# Minibinder substitutions at the loops of a thioredoxin-like protein

A site made largely of loops poses a chemical problem: a binder must cover exposed nonpolar side chains while accommodating the backbone polar groups and charges among them. Here the site belonged to a bacterial thioredoxin-like fold domain-containing protein.

Target sequence: MKASATVHIVGAPVACADGVKDTWRDVAEWAAGQLAAHFGESVQVQYFDLFDPARPPLPPGAQLPLVLVNGEVLSSGGKISVPAIRRQLEALGLHPDGH

Starting 77-residue minibinder: SEKNKLYLIEVEIEDKNGNEVPYLLAVEKRPGQKELNVKIRGRPFRIEFSPDAKTATVTYKGKKQTVPLKPVSPFFQ

The predicted pose of the binder on its target:
């Protein structure tokens, strides 16, 4: 059986005095690139903001950014951590490409 | 500098069917800032912060709601 996983990252555009920043999307896209380089096609990373109708449900008391792996909360608030996501994916049986 | 703070605000707005639904807004507040006028995904909001930064009054489509400011982790760089 081929191990695979889905990483969902939920954030928001942030309203500031000088406009709207989409920084969490930018970080999530960078993280997606890092994870794809490490795990190849076995991992899919999707970013959602609060207004996307397809976003994962927010658990009560959730903080942003929210990171879920296969629907389970990995982190709620704090930083989007590529090392933490990598460790969880490895725990689920994903292997680095060519290893 | 790390003087700005990030908050979540939950307001009720009307969806396309006329139902009141909760909407979450993420807002960065600078020290001493009293208000913020912003368009988020095409929706114009006016957000007025209480002096103690515990509540905000949000105006959308002529409706005002006063809601708690809920601090969140400020990671957005």
């Amino acid at each position: 059986m081929k191990a695979s996983a889905t990483v969902h990252i939920v954030g928001a555009p942030v309203a500031c005095a000088d406009g709207v920043k989409d920084t969490w999307r930018d970080v999530a896209e960078w993280a997606a690139g890092q994870l794809a380089a490490h795990f190849g096609e076995s991992v899919q990373v999707q970013y959602f903001d609060l207004f996307d109708p397809a976003r994962p449900p927010l658990p009560p008391g959730a903080q942003l950014p929210l990171v879920l792996v296969n629907g389970e909360v990995l982190s709620s608030g704090g930083k989007i951590s590529v090392p933490a996501i990598r460790r969880q994916l490895e725990a689920l049986g994903l292997h680095p490409d060519g290893h | 500098s790390e003087k700005n703070k990030l908050y979540l605000i939950e307001v009720e707005i009307e969806d396309k069917n006329g139902n009141e639904v909760p909407y979450l807004l993420a807002v960065e507040k600078r020290p001493g800032q009293k208000e913020l006028n912003v368009k988020i995904r095409g929706r114009p909001f006016r957000i007025e912060f209480s002096p103690d930064a515990k509540t905000a009054t949000v105006t959308y489509k002529g409706k005002k709601q006063t809601v708690p400011l809920k601090p969140v982790s400020p990671f957005f760089q």

All structures and binding outcomes were computed, and none was measured. Each variant was made from, and compared with, the working design, meaning the best binder up to that point.

## The central strands and flanking loops

The first variant combined Glu28→Lys, Arg41→Met and Phe76→Arg. On binder strand 2, Glu28 had made a backbone hydrogen bond with target Ala15, touched Cys16 and formed a salt bridge with Lys21. In the binder's loops, Arg41 had paired with target Asp49 and Asp52 and touched Phe51, while Phe76 had rested against target Trp24. The variant ranked worse and could not be placed reliably on the target. Lost charge pairing may have contributed.

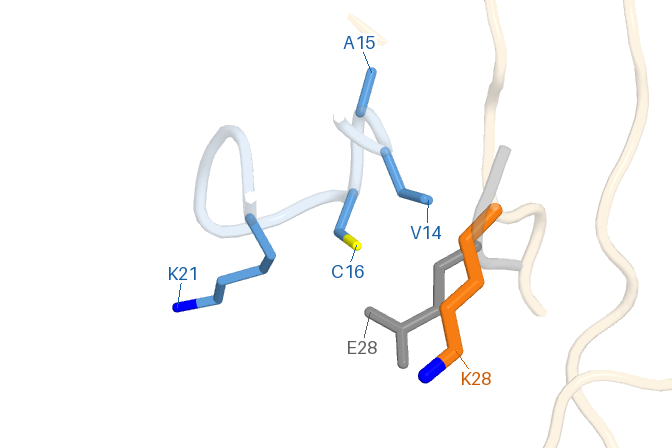
Glu28→Lys near target Val14, Ala15, Cys16 and Lys21, with the old side chain gray, the new one orange and target residues blue. In every panel, a dashed line is a polar contact in that particular model; the text follows the consensus of the predictions, so the two can differ.

Leu6→Gln, Ala26→Gly and Val38→Trp altered strands 1, 2 and 3. Leu6 had contacted target Val14 and Trp24, Ala26 had touched Val14 and hydrogen-bonded to the Ala15 backbone, and Val38 had lain against Ala15. Predicted binding was far worse, with no dependable pose. Added polarity, a more flexible strand and crowding were all possible causes.

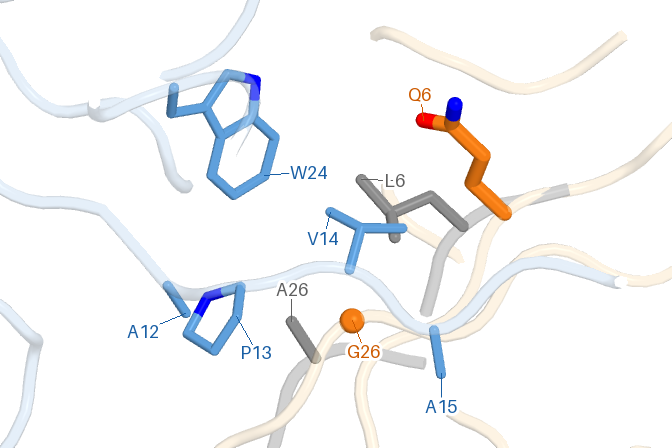
Ala26→Gly and Leu6→Gln near target Val14, Ala15 and Trp24.

Arg41→Trp alone replaced the loop residue that had bridged target Asp49 and Asp52 beside Phe51. It scored below the working design. Its placement was uncertain, but a neutral ring probably could not make up for the salt bridges.

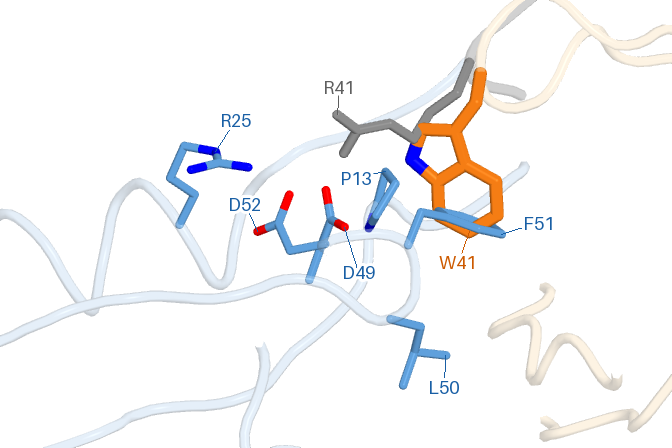
Arg41→Trp, laid onto the earlier pose, near target Asp49, Phe51 and Asp52.

## Strand 2 and the target loops

Ala26→Val enlarged the side chain beside target Val14. The variant was predicted to bind better and became the working design. Val26 kept that contact and the backbone bond to target Ala15 while also reaching Ala12, although binder Leu6 lost touch with Val14. Valine favors strands and may have filled space that alanine left empty.

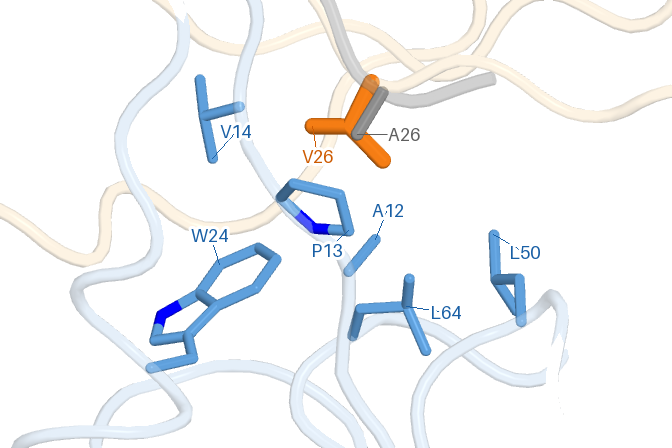
Ala26→Val near target Ala12, Pro13 and Val14.

Leu24→Pro changed a residue that had leaned on target Leu50. The modelled interaction got stronger, and the substitution was carried forward. Pro24 met both Leu50 and Phe51, suggesting better coverage of this hydrophobic patch.

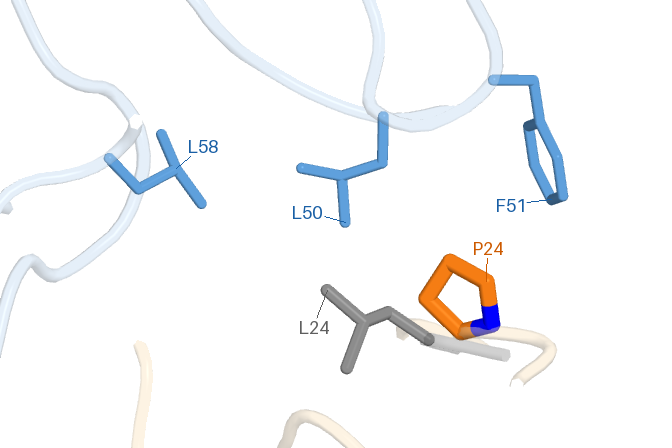
Leu24→Pro near target Leu50 and Phe51.

Val27→Trp replaced a residue that had only grazed target Val14 and Ala15. The variant ranked far worse and gave no trustworthy pose. So slight an original contact did not explain the drop, though the large ring may have obstructed the strand's approach.

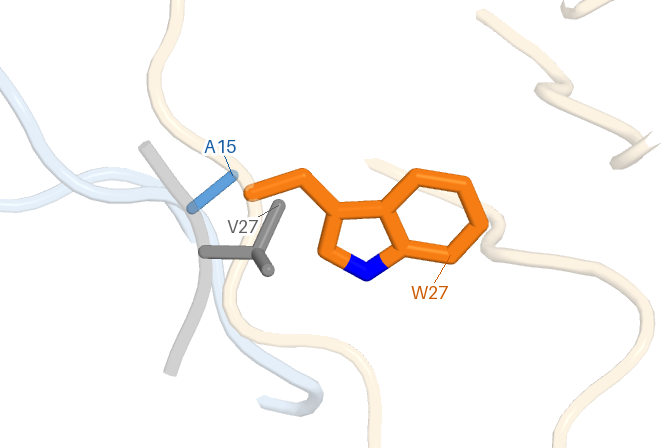
Val27→Trp beside target Ala15.

Pro24→Tyr put an aromatic ring where proline had touched target Leu50 and Phe51. It was predicted to destabilize the complex, so proline stayed. Tyr24 reached only Leu50, and binder Arg41 came near the like-charged target Arg25. Either difference could have been costly.

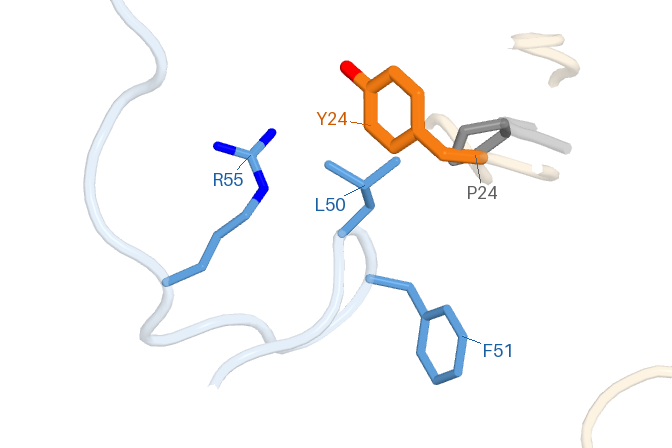
Pro24→Tyr near target Leu50, Phe51 and Arg55.

## The C-terminal segment and the central strands

Ile40→Asp, Ser73→Gly and Phe75→Tyr came together. In the working design, Ile40 had touched target Ala15, Ser73 had brushed target Gln63, and Phe75 had lacked a consistent partner. The variant scored above that design and replaced it. Tyr75 lay against target Val14 and Trp24, while Asp40 and Gly73 made only marginal contacts with target Val20 and Gln63, respectively. Binder Val72, on strand 7, gained a backbone hydrogen bond with target Leu64, and binder Val26 lost its Val14 contact. A better-seated C-terminal segment was a plausible explanation, but no single substitution could be credited.

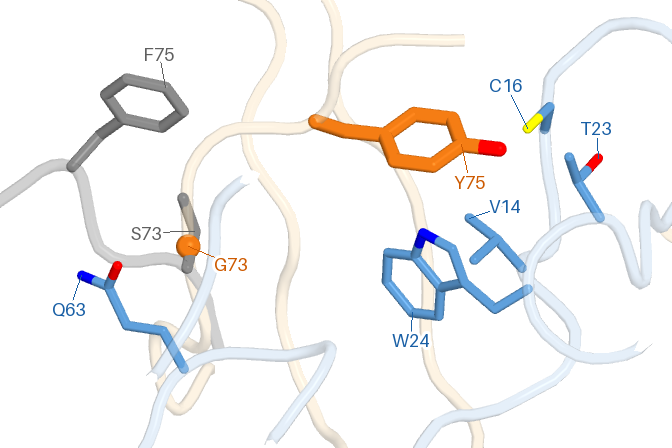
Phe75→Tyr and Ser73→Gly, with the old binder laid onto the new pose, near target Val14, Trp24 and Gln63.

Leu6→Val, Pro24→Ala and Val72→Leu followed. Leu6 had contacted target Val14 and Trp24, Pro24 had by now touched only target Phe51, and Val72 had met target Leu64 through both packing and a backbone bond. Predicted binding improved, and all three were kept. Val6 retained Trp24 alone, while Ala24 and Leu72 preserved their predecessors' contacts. Elsewhere, binder Val26 reached Phe51, Arg30 formed a salt bridge with target Asp18, and Leu36 left target Ala15. The gain may have reflected small adjustments across the interface.

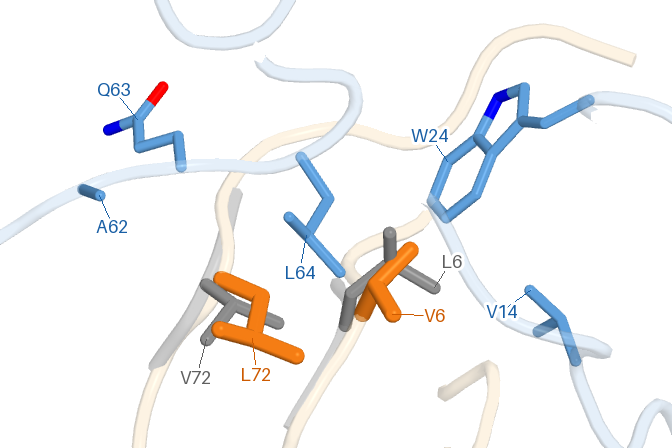
Val72→Leu and Leu6→Val near target Val14, Trp24 and Leu64.

Phe76→Leu changed a loop residue that now rested on target Gly78 and Lys79. The ranking was about the same, and phenylalanine stayed. Leu76 touched only Gly78, and binder Leu36 regained target Ala15. The aromatic ring appeared dispensable.

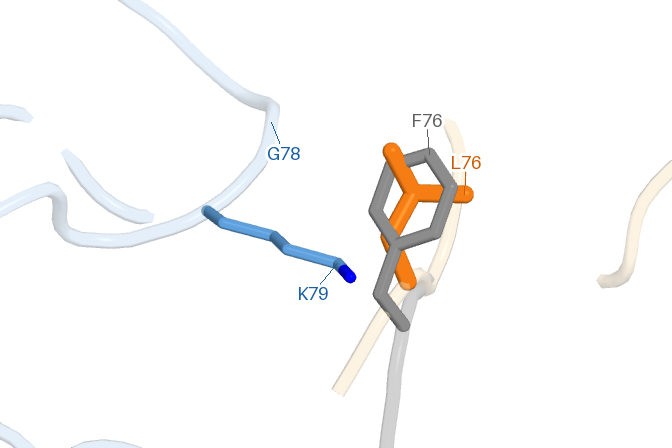
Phe76→Leu near target Gly78 and Lys79.

Another variant combined Glu28→Tyr, Arg41→Tyr and Tyr75→Phe. Glu28 had bonded to the target's Ala15 backbone and touched Cys16, Arg41 now only skimmed target Phe51, and Tyr75 had covered target Val14 and Trp24. The modelled interaction got weaker. Tyr28 kept the old contacts, and Tyr41 made little contact. Phe75 moved to target Gly78 and Lys79, which binder Phe76 left for Val14 and Cys16. Binder Leu8 reached Phe51, but Arg30 lost its salt bridge. The Tyr75 hydroxyl may have helped orient the loop, although it was not tested alone.

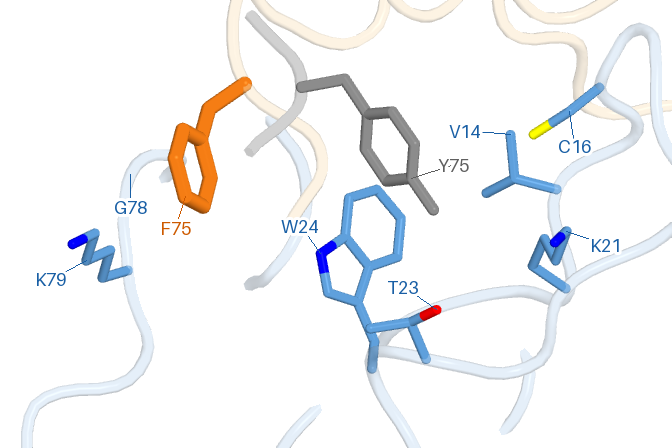
Tyr75→Phe near target Val14, Trp24, Gly78 and Lys79.

## Contacts around target Cys16 and Leu64

Glu28→Arg, Leu36→Glu and Val38→Glu changed three residues that together had lined target Ala15, Cys16 and Ala17. The variant was predicted to bind far worse. Arg28 still touched Cys16 but lost the backbone bond to Ala15, Glu36 kept only Ala17, and binder Arg30 parted from target Asp18. Glu38 contacted Ala15 and Cys16 and hydrogen-bonded to the latter's backbone. That bond probably did not repay the cost of partly burying carboxylates against a nonpolar stretch.

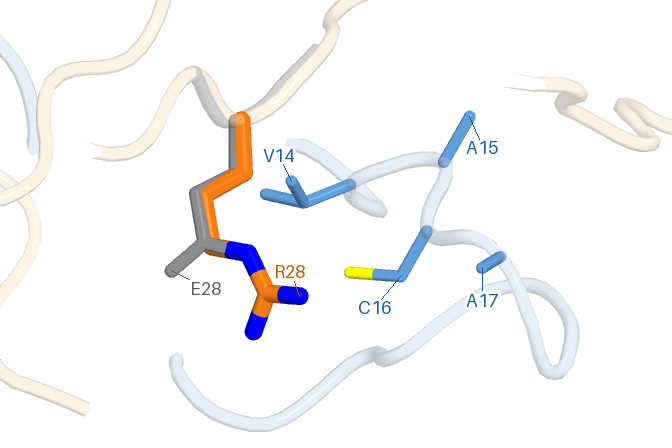
Glu28→Arg near target Ala15, Cys16 and Ala17.

Leu72→Val restored the original residue where leucine had packed against target Leu64 and bonded to its backbone. It scored far below the working design. The hydrogen bond survived, but the packing did not. Binder Val6 and Tyr75 also lost target Trp24, and Phe76 lost target Gly78. This isolated reversal suggested that leucine's extra reach helped seat the surrounding interface in this design.

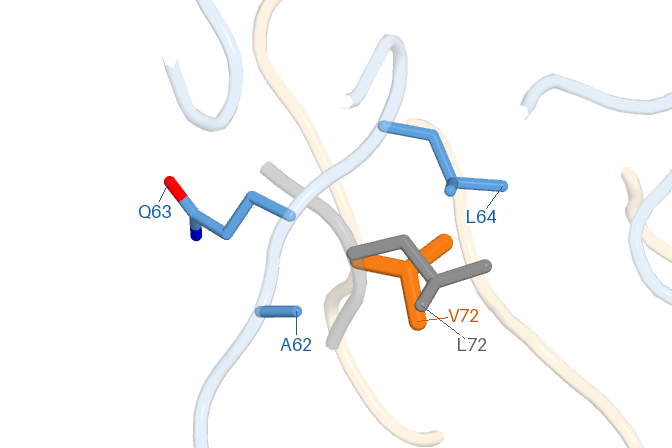
Leu72→Val near target Ala62, Gln63 and Leu64.

## The target's Phe51 patch and the binder's C-terminal segment

Ala24→Met lengthened a side chain that had touched target Phe51. Predicted binding was essentially unchanged, and alanine was retained. Met24 had the same partner, so its extra length apparently added little.

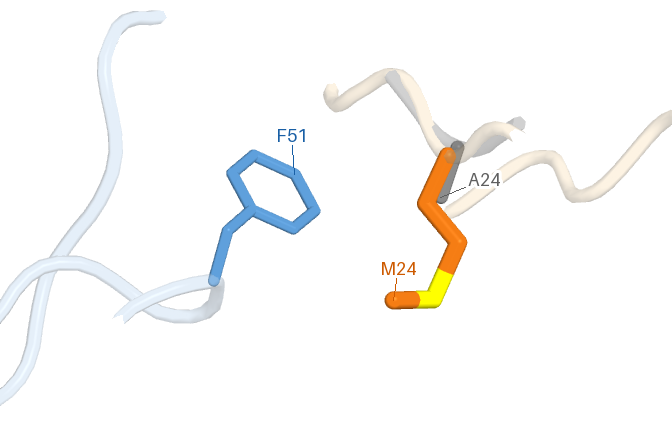
Ala24→Met beside target Phe51.

Leu8→Phe, Val26→Ile and Leu36→Ile exchanged nonpolar residues on three strands. Leu8 had touched target Leu50, Val26 had met target Ala12 and Phe51 while bonding to Ala15, and Leu36 had covered target Cys16 and Ala17. The variant ranked far worse. Phe8 kept Leu50, Ile26 added Leu50 to valine's contacts, and Ile36 lost Cys16. Crowding was possible, but these modest contact changes did not explain the size of the drop.

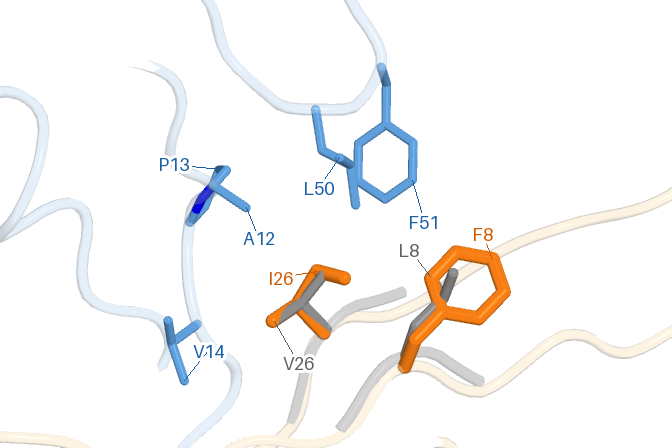
Val26→Ile and Leu8→Phe near target Ala12, Leu50 and Phe51.

Phe76→Val shrank the residue lying on target Gly78 and Lys79. It scored about level with the working design and was not adopted. Val76 kept both contacts and added a hydrogen bond from its backbone to target Trp24, again suggesting a position tolerant of different nonpolar shapes.

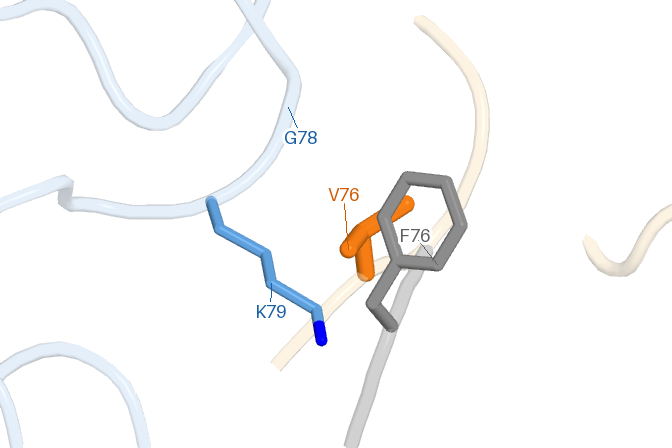
Phe76→Val near target Gly78 and Lys79.

Ala24→Ile, Val26→Leu and Leu72→Tyr were combined. Ala24 had touched target Phe51, Val26 had engaged target Ala12, Ala15 and Phe51, and Leu72 had paired with target Leu64. The variant was predicted to destabilize the complex greatly, and the binder shifted. Ile24 kept Phe51, Leu26 traded Phe51 for target Val14, and Tyr72 touched Leu64 without the backbone bond. Binder Val6, Arg30 and Phe76 lost target Trp24, Asp18 and Gly78, respectively. The combined bulk may have pushed the binder out of position.

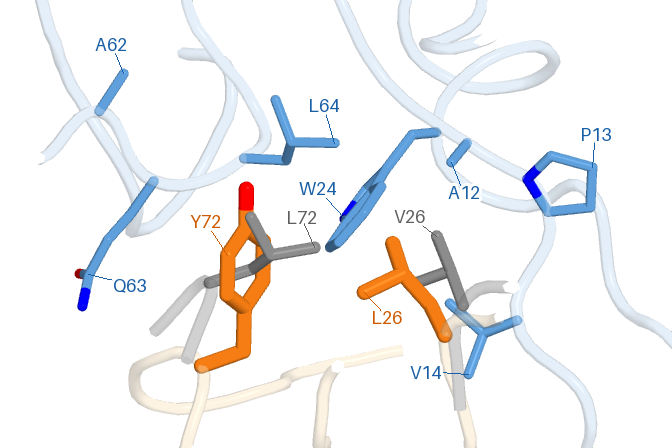
Val26→Leu and Leu72→Tyr near target Ala12, Val14 and Leu64.

## The whole interface

The best design carried Leu6→Val, Leu24→Ala, Ala26→Val, Ile40→Asp, Val72→Leu, Ser73→Gly and Phe75→Tyr. It ranked far better than the starting design, and its interface was predicted with confidence.

Final sequence: SEKNKVYLIEVEIEDKNGNEVPYALVVEKRPGQKELNVKDRGRPFRIEFSPDAKTATVTYKGKKQTVPLKPLGPYFQ

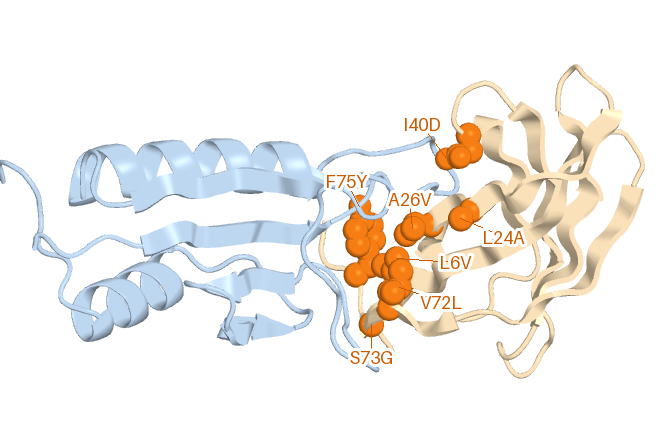
The final complex, with the target pale blue, the binder pale orange and side chains that differ from the start as orange spheres.

The predictions favored a binder held by backbone hydrogen bonds in two places, from positions 26 and 28 to target Ala15 and from position 72 to target Leu64. Side-chain fit mattered at both, since single substitutions favored valine over alanine at 26 and leucine over valine at 72.

Around these anchors, the preferred design placed aliphatic residues 36 and 38 against target Ala15 to Ala17, Val6 and Tyr75 against target Trp24, and Leu8 against target Leu50, with Arg30 opposite target Asp18. These choices were supported only by contacts or grouped substitutions. Binder position 24 favored contact with target Phe51 and accepted alanine or methionine, while position 76 accepted phenylalanine, leucine or valine.

The predictions disfavored tryptophan at binder position 27, tyrosine at 24 and, in the starting design, tryptophan at 41. They also disfavored combinations that put new charges against the target's Ala15 to Ala17 stretch or added bulk at several closely fitted positions.